Design review of a minibinder against a Trm112 family protein

The target was a Trm112 family protein from the TACK group: MKYPTVDIIACPTCKYYPLNLKVFRETKVRAPSVTRKPFCEIFCALHNKYVIELTHIDCEECLTHDIVWGILCCPNCKEYYPIILGVPIMYPPYLRQNLRIKALLNIFTRKFRLDLANILCNT

The starting binder was: GFILAIAETKNGDVAMLKINENGGYIVILYDEDDRSVEVEVDSAKEALEKFKELLEEYDPERFEVYYFN

The predicted pose of the binder on its target:
């Protein structure tokens, strides 16, 4: 997942924007050419600030980051959405009964413990 | 990104086959020590072959595999 993904998503449960990003693991990759600066329209997740609040932005450096493990937290409804091997799992609780979705969530829970997710989203 | 397959072992090794946002296919494996292998390919056939190769390299009898449609 790229940091600019946070600019274009809202909570799938309550529609709140922006979600809070917590990065557990990332890698460095070759960035594509940046076609516009600022790359994000509204919210810069790299700096955790609205774009209008930024004085300078290195969007080329931003796009070298690839988020492998992390969590997206809704500050409004307190729901969490794991990032698993670069894929944000944007399913509200009522859609998590599917066996394949449960398998994804179990992988995350085993790796990072369930209580960690509650702590991150409630603070 | 779209998940096409995920696999795990009891020891915490995880493998994933996904489609990138730009349409490329990515095969990833993370072992229990957070060592990773990542390969990008341009076809679904090559991606599936690479996914199976990685599973075989890490002990295919211990992976539980889930395919997505």
């Amino acid at each position: 997942m790229k940091y600019p993904t946070v600019d274009i998503i809202a909570c799938p449960t309550c529609k709140y924007y922006p979600l809070n990003l917590k990065v557990f693991r990332e890698t460095k990759v070759r960035a594509p050419s940046v076609t516009r600066k600022p790359f994000c329209e509204i919210f810069c997740a790299l700096h955790n600030k609205y774009v209008i609040e930024l004085t300078h932005i290195d969007c080329e450096e931003c796009l070298t980051h690839d988020i492998v493990w992390g969590i997206l937290c809704c500050p409004n409804c307190k729901e969490y959405y794991p990032i698993i091997l670069g894929v944000p799992i944007m399913y509200p609780p009522y859609l998590r009964q599917n066996l394949r979705i449960k398998a994804l969530l179990n992988i995350f829970t085993r790796k990072f413990r369930l209580d960690l997710a509650n702590i991150l989203c409630n603070t | 990104g779209f998940i096409l397959a995920i696999a795990e072992t009891k020891n915490g090794d995880v493998a994933m086959l996904k489609i990138n946002e730009n349409g490329g296919y990515i095969v990833i494996l993370y072992d229990e020590d957070d060592r990773s292998v990542e390969v990008e390919v341009d076809s679904a056939k090559e991606a599936l072959e690479k996914f199976k190769e990685l599973l075989e390299e890490y002990d295919p009898e211990r992976f539980e595999v889930y395919y997505f449609n």

Every structure and binding outcome described here was computed rather than measured.

The first candidate changed binder Ser36, on strand 4 and without steady target contact, to Leu. This made predicted binding much stronger. Leu36 rested against target Thr27 and Val68, and binder Ile28 gained contact with target Leu85, although binder Asp34 stopped packing against target Arg25. Leucine probably covered nonpolar surface that serine could not reach. This candidate became the template, the design on which further substitutions were made.

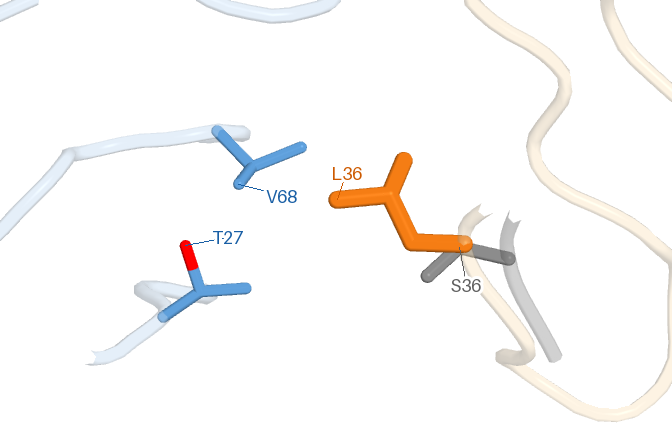
Binder Ser36 to Leu, with the old side chain gray, the new one orange, and target Thr27 and Val68 blue. Only one of the repeated predictions is pictured each time, with dashes for its possible hydrogen bonds; the description keeps to bonds found in a majority of the models.

The binder was next changed by Glu38 to Arg, on strand 4, where the glutamate lay near the like charge of target Asp66. No net effect on binding was predicted, and the template stayed. Arg38 formed a salt bridge with Asp66 and touched target Val29, while binder Ile28 reached target Val68. These apparently favorable contacts did not explain the flat result.

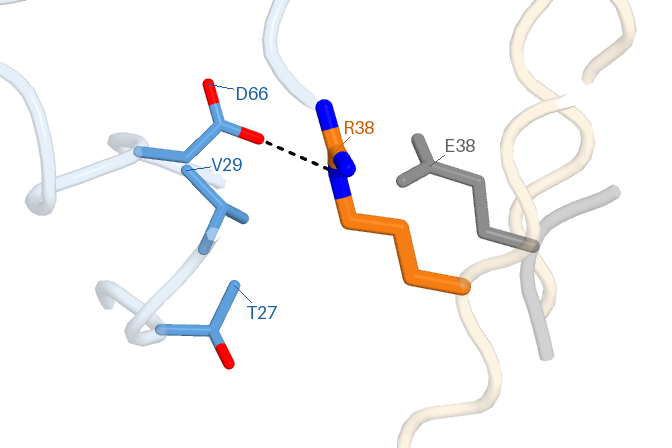
Binder Glu38 to Arg, with target Thr27, Val29 and Asp66.

Binder Met16 to Lys, Asp34 to Tyr and Tyr67 to Gln came together. Met16, on strand 2, had touched target Ile84, Leu85 and Val87; Asp34 had no steady contact; and Tyr67, on strand 5, made a backbone hydrogen bond to target Arg100. With these substitutions, the binder was predicted to bind far worse and was set aside. It could not be placed reliably on the target. A charged lysine against that nonpolar patch was a plausible cause, though it was not tested alone.

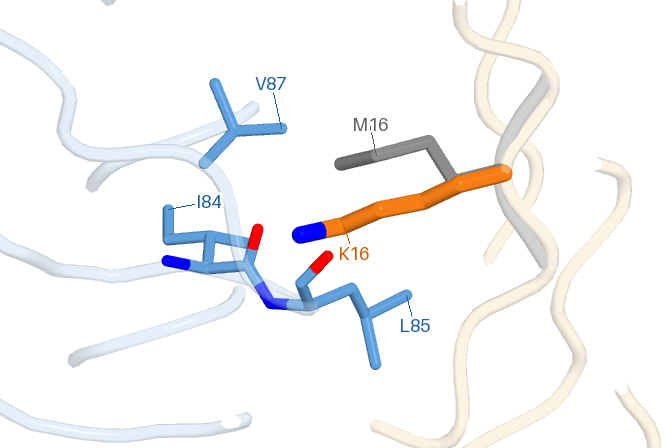
Binder Met16 to Lys, laid onto the template's pose, with target Ile84, Leu85 and Val87.

On strand 1, binder Ile6, which lay against target Leu104 and Ile107, was changed to Met. This yielded a binder expected to grip less firmly than the template, and it was dropped. Met6 kept both contacts, and binder Tyr66 gained one with target Arg100. The contacts did not explain the loss, though flexible methionine may have fitted less snugly than branched isoleucine.

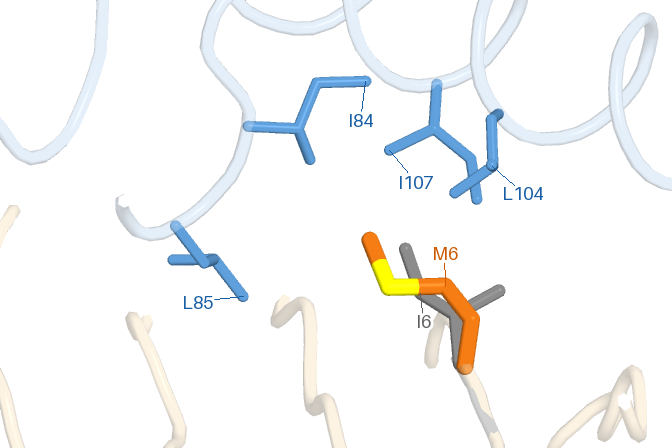
Binder Ile6 to Met, with target Ile84, Leu85, Leu104 and Ile107.

Another candidate combined binder Asn20 to Ser, Leu36 to Ser and Tyr67 to Phe. Asn20 had no steady contact, Leu36 touched target Thr27 and Val68, and Tyr67 had its backbone bond to target Arg100. The substitutions left a much weaker predicted binder, which was discarded. No dependable bound structure emerged. Undoing the earlier gain at position 36 seemed the likeliest cause, although the other changes could have contributed.

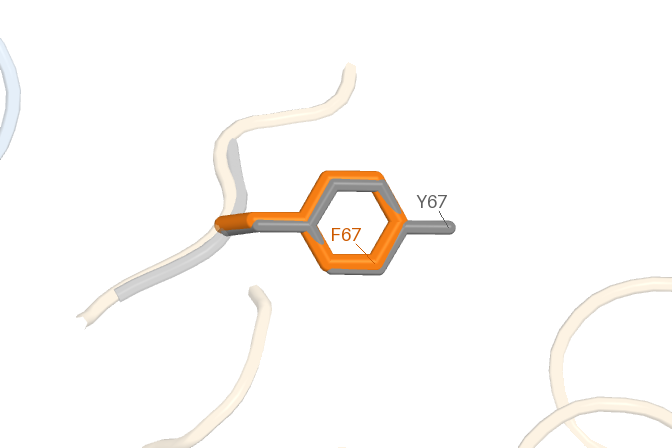
Binder Tyr67 to Phe, with no target residue near enough to be drawn.

Binder Ile28 to Val, Leu36 to Lys and Phe68 to Ala followed. On the target, Ile28 had touched Leu85, Leu36 had touched Thr27 and Val68, and Phe68 had touched Arg100 and Leu104. The combination greatly weakened computed binding and was not kept. The binder's placement became uncertain. Trimming two nonpolar side chains and charging a third probably removed packing across strands 3 to 5, but the effects could not be separated.

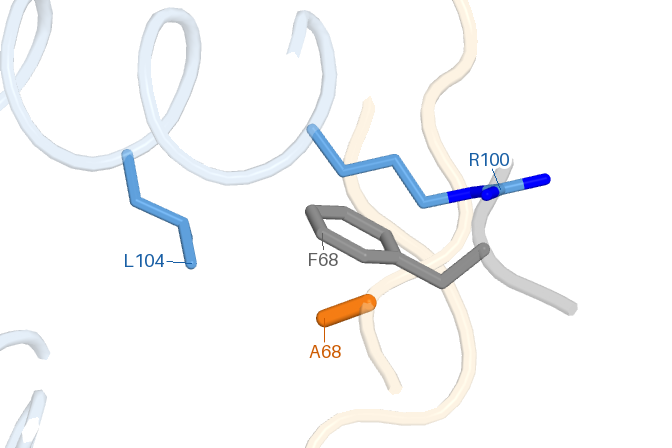
Binder Phe68 to Ala, with target Arg100 and Leu104.

Binder Tyr30 to Asp replaced a strand 3 ring that lay against target Trp69, Leu85 and Lys111. It made predicted binding stronger and entered the template. Asp30 formed salt bridges with target Arg25 and Lys111 and a hydrogen bond to Trp69. A compact carboxylate apparently suited these two positive side chains better than an aromatic ring did.

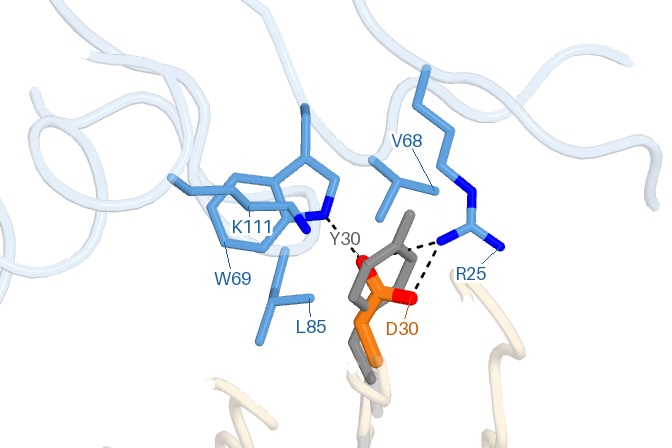
Binder Tyr30 to Asp, with target Arg25, Val68, Trp69, Leu85 and Lys111.

The binder's strand 2 was changed by Ala15 to Asn, Met16 to Phe and Lys18 to Leu. Ala15 had grazed target Leu85, Met16 had covered target Ile84, Leu85 and Val87, and Lys18 had hydrogen bonded to the Leu85 backbone. A severe impairment of binding was predicted, so the template stood. No trustworthy pose was found. Leucine's side chain could not supply that hydrogen bond, and a rigid phenyl ring may have crowded the patch, but neither cause was isolated.

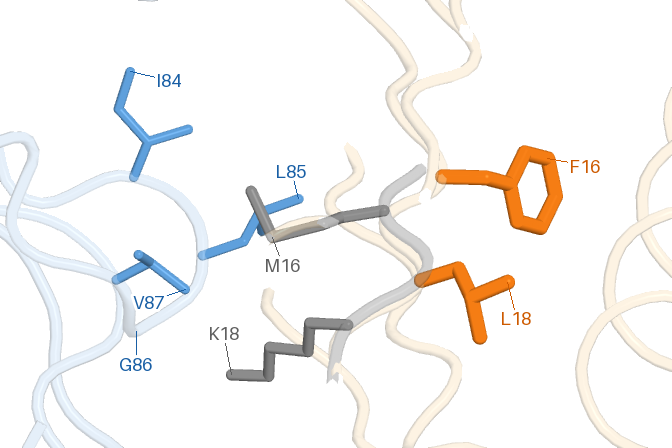
Binder Met16 to Phe and Lys18 to Leu, laid onto the template's pose, with target Ile84, Leu85, Gly86 and Val87.

The next candidate carried binder Gly1 to Ala, Ile6 to Thr and Val14 to Ile. On the target, Gly1 had brushed Val87, Ile6 had touched Leu104 and Ile107, and Val14 had touched Trp69, Leu85 and Ile107. With these in place, the binder was expected to bind worse and was passed over. Ala1 still brushed Val87, but Thr6 lost Ile107 and Ile14 lost Leu85. Either gap in the nonpolar packing could have mattered.

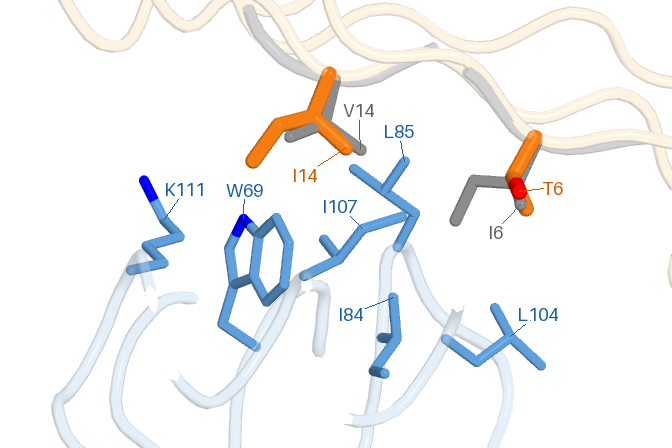
Binder Val14 to Ile and Ile6 to Thr, with target Trp69, Ile84, Leu85, Leu104, Ile107 and Lys111.

Binder Ile28 to Thr altered a strand 3 contact with target Leu85. It yielded a binder modelled to hold far less firmly than the template, and was rejected. The complex had no reliable arrangement. Threonine kept the branching but was shorter and polar, suggesting that this site needed nonpolar bulk, which also fitted the earlier candidate containing Val28.

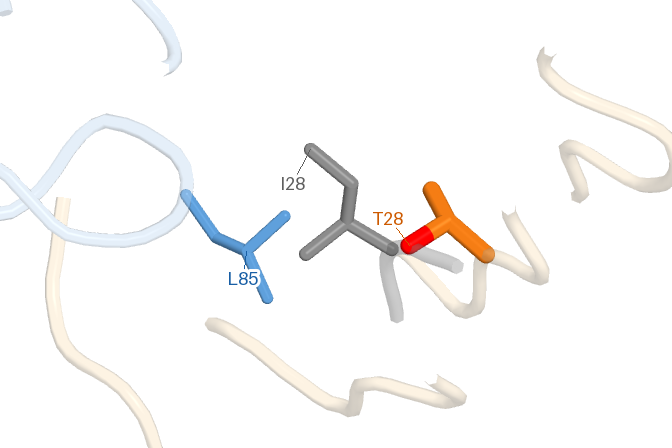
Binder Ile28 to Thr, with target Leu85.

Binder Phe68 to Tyr added a hydroxyl to the strand 5 ring that met target Arg100 and Leu104. This left an about equally good predicted binder, and Phe68 was retained. Tyr68 kept both contacts and added a hydrogen bond to the Arg100 backbone, which may only have repaid the cost of taking the hydroxyl out of water.

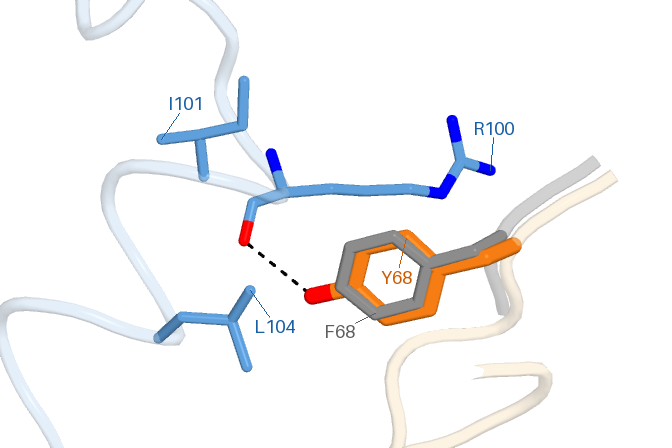
Binder Phe68 to Tyr, with target Arg100, Ile101 and Leu104.

Binder Val14, on strand 2 among target Trp69, Leu85 and Ile107, was changed to Trp. The substitution sharply weakened predicted binding and was not adopted. The binder could no longer be positioned with confidence. The large indole probably did not fit the space that valine had occupied.

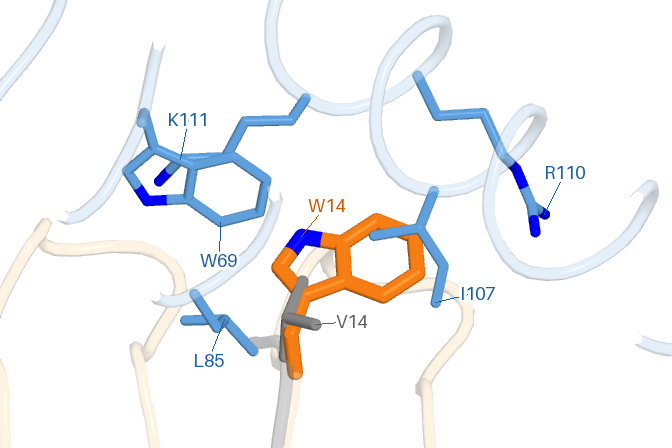
Binder Val14 to Trp, with target Trp69, Leu85, Ile107, Arg110 and Lys111.

Binder Ala7 to Thr changed a strand 1 residue with no steady target contact. It made computed binding much weaker, and Ala7 stayed. Thr7 also lacked steady contact, while binder Met16 lost its hold on target Val87. That hardly explained so large an effect; the bigger side chain may have disturbed the binder's own fold.

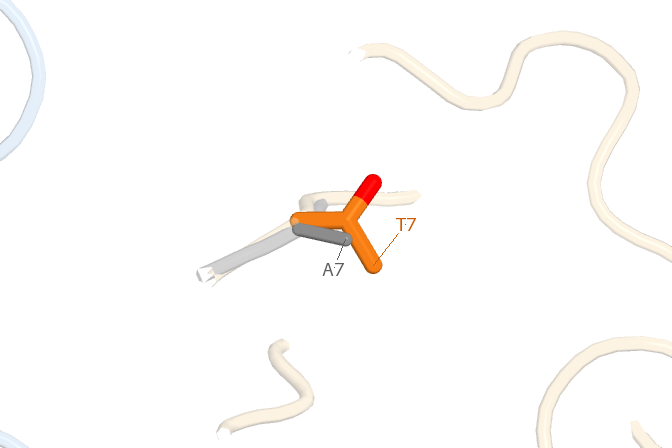
Binder Ala7 to Thr, with no target residue near enough to be drawn.

The binder was then changed by Glu8 to Ala, on strand 1, where the glutamate had touched target Ile107 and formed a salt bridge with target Arg110. Enhanced binding was predicted, and this became the template. Ala8 kept the Ile107 contact without the bridge. Binder Gly12 gained a backbone hydrogen bond to target Lys111, while binder Asp30 lost its salt bridge to that lysine. The smaller residue may have let the binder settle better against the target helix.

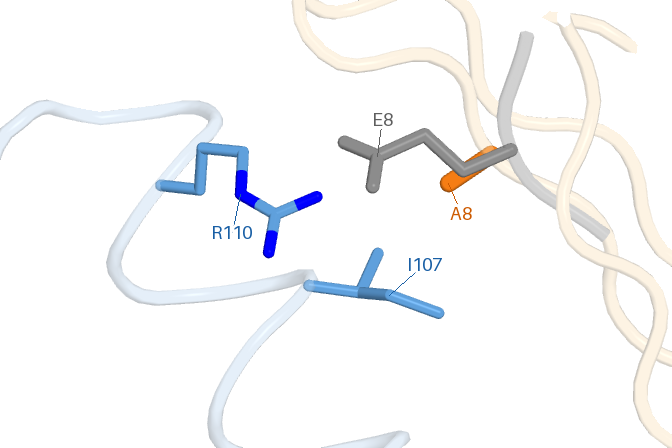
Binder Glu8 to Ala, with target Ile107 and Arg110.

Binder Lys18 to Arg, Asp34 to Gly and Glu38 to Arg were made together. Lys18 had bonded to the backbone of target Leu85, Asp34 by now made a backbone hydrogen bond to target Arg25, and Glu38 lay near target Asp66. They yielded a binder predicted to grip more firmly, and all were carried forward. Both hydrogen bonds survived, Arg18 reached target Val87, and Arg38 touched target Val29 and paired with Asp66. Binder Asp30 gained packing against target Trp69, plus a backbone hydrogen bond and a restored salt bridge to target Lys111. Arg38 alone had been neutral on an earlier template, so the gain may have needed the other substitutions, but none could be credited individually.

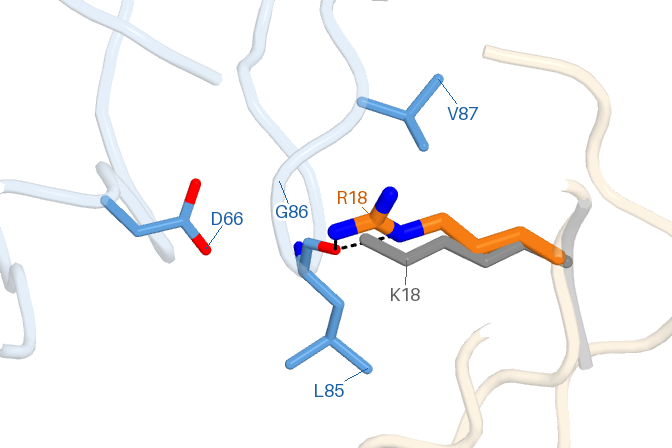
Binder Lys18 to Arg, with target Asp66, Leu85, Gly86 and Val87.

Binder Tyr66 to Leu replaced a strand 5 ring resting on target Ala103 and Ile107. It left the binder about as good in prediction, and the template was unchanged. Leu66 touched target Arg100 instead, perhaps trading one contact surface for another of similar worth.

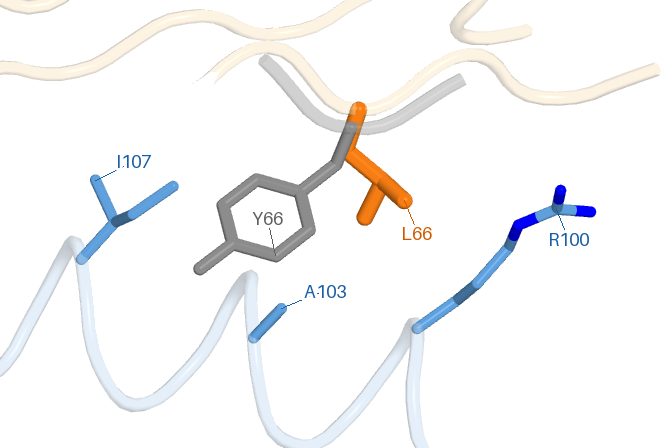
Binder Tyr66 to Leu, with target Arg100, Ala103 and Ile107.

Binder Ala15 to Leu enlarged a strand 2 residue that only skimmed target Leu85. This left modelled binding essentially as it was, and Ala15 was kept. Leu15 made the same marginal contact, probably because its side chain pointed away from the interface.

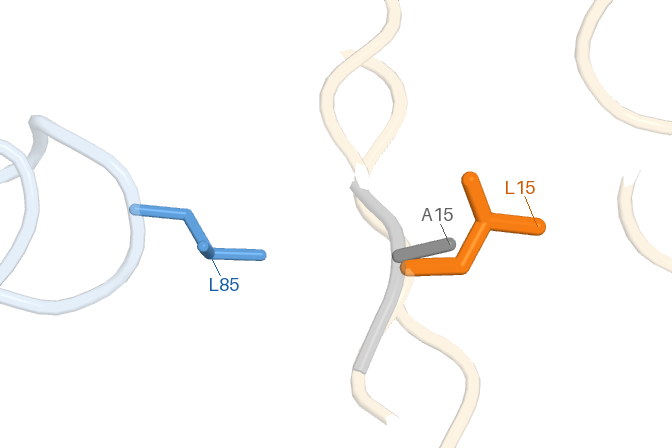
Binder Ala15 to Leu, with target Leu85.

Binder Val14 to Gln revisited the residue touching target Trp69, Leu85 and Ile107. It made predicted binding weaker and was not retained. Gln14 kept Trp69 and Ile107, reached target Lys111 and hydrogen bonded to the Ile107 backbone, but lost Leu85. Binder Ala8 and Asp30 stopped packing against Ile107 and Trp69, respectively, and binder Gly12 lost its bond to Lys111. The longer, polar side chain seemed to win its contacts at its neighbors' expense.

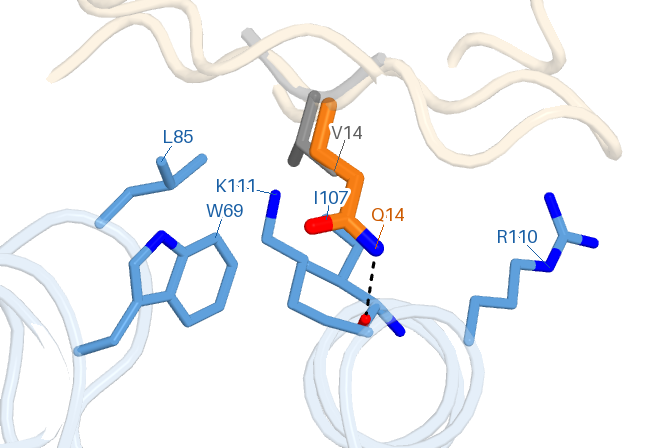
Binder Val14 to Gln, with target Trp69, Leu85, Ile107, Arg110 and Lys111.

The binder was changed by Ile3 to Leu, at a loop position touching target Val87 and Leu104. No net effect on binding was computed, and the template stayed. Leu3 kept Leu104, but both it and binder Arg18 lost Val87, suggesting that those particular contacts contributed little.

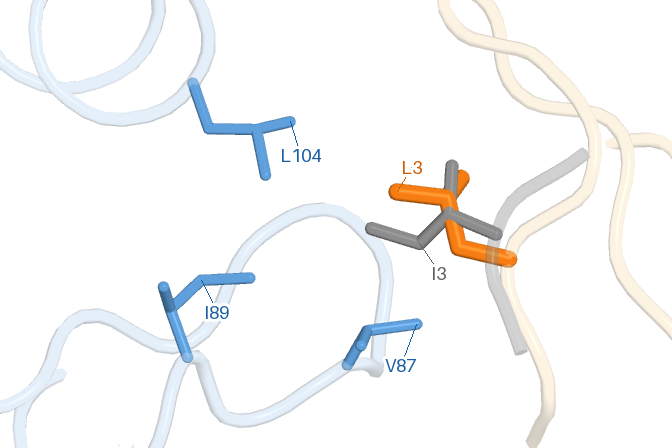
Binder Ile3 to Leu, with target Val87, Ile89 and Leu104.

The best design overall carried Glu8 to Ala, Lys18 to Arg, Tyr30 to Asp, Asp34 to Gly, Ser36 to Leu and Glu38 to Arg. It was predicted to bind far better than the starting binder, with a confidently modelled interface. Its sequence was: GFILAIAATKNGDVAMLRINENGGYIVILDDEDGRLVRVEVDSAKEALEKFKELLEEYDPERFEVYYFN

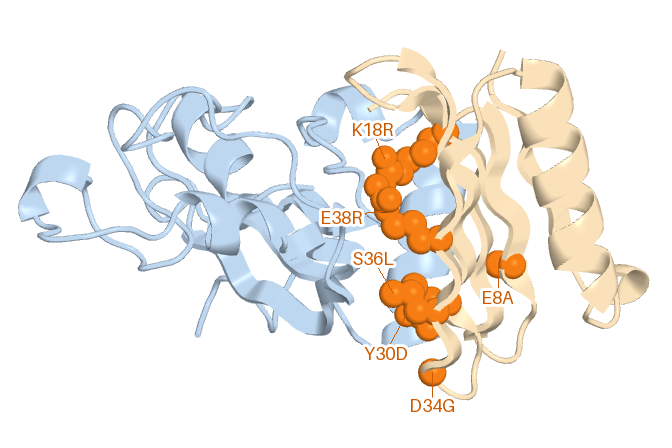
The final complex, with the target pale blue, the binder pale orange, and side chains that differ from the start as orange spheres.

The predictions favored a binder sheet with closely fitted nonpolar side chains: Val14, Met16 and Ile28 around target Leu85, Ile6 against target Leu104 and Ile107, and Leu36 over target Thr27 and Val68. Around these, they favored binder Asp30 between target Arg25 and Lys111, and a small Ala8 beside target Ile107. Binder Arg18, Gly34 and Arg38 were supported only as a group, and Met16 was never varied alone. Leu was tolerated at binder positions 3, 15 and 66, and Tyr at 68.

The predictions argued against bulky or polar residues at binder position 14, small polar ones at 28 and 36, Met at 6, and Thr at 7, even though that last position made no steady target contact. An added salt bridge or hydrogen bond did not reliably improve predicted binding, so the favored course was to preserve the close nonpolar fit first and match charges around it.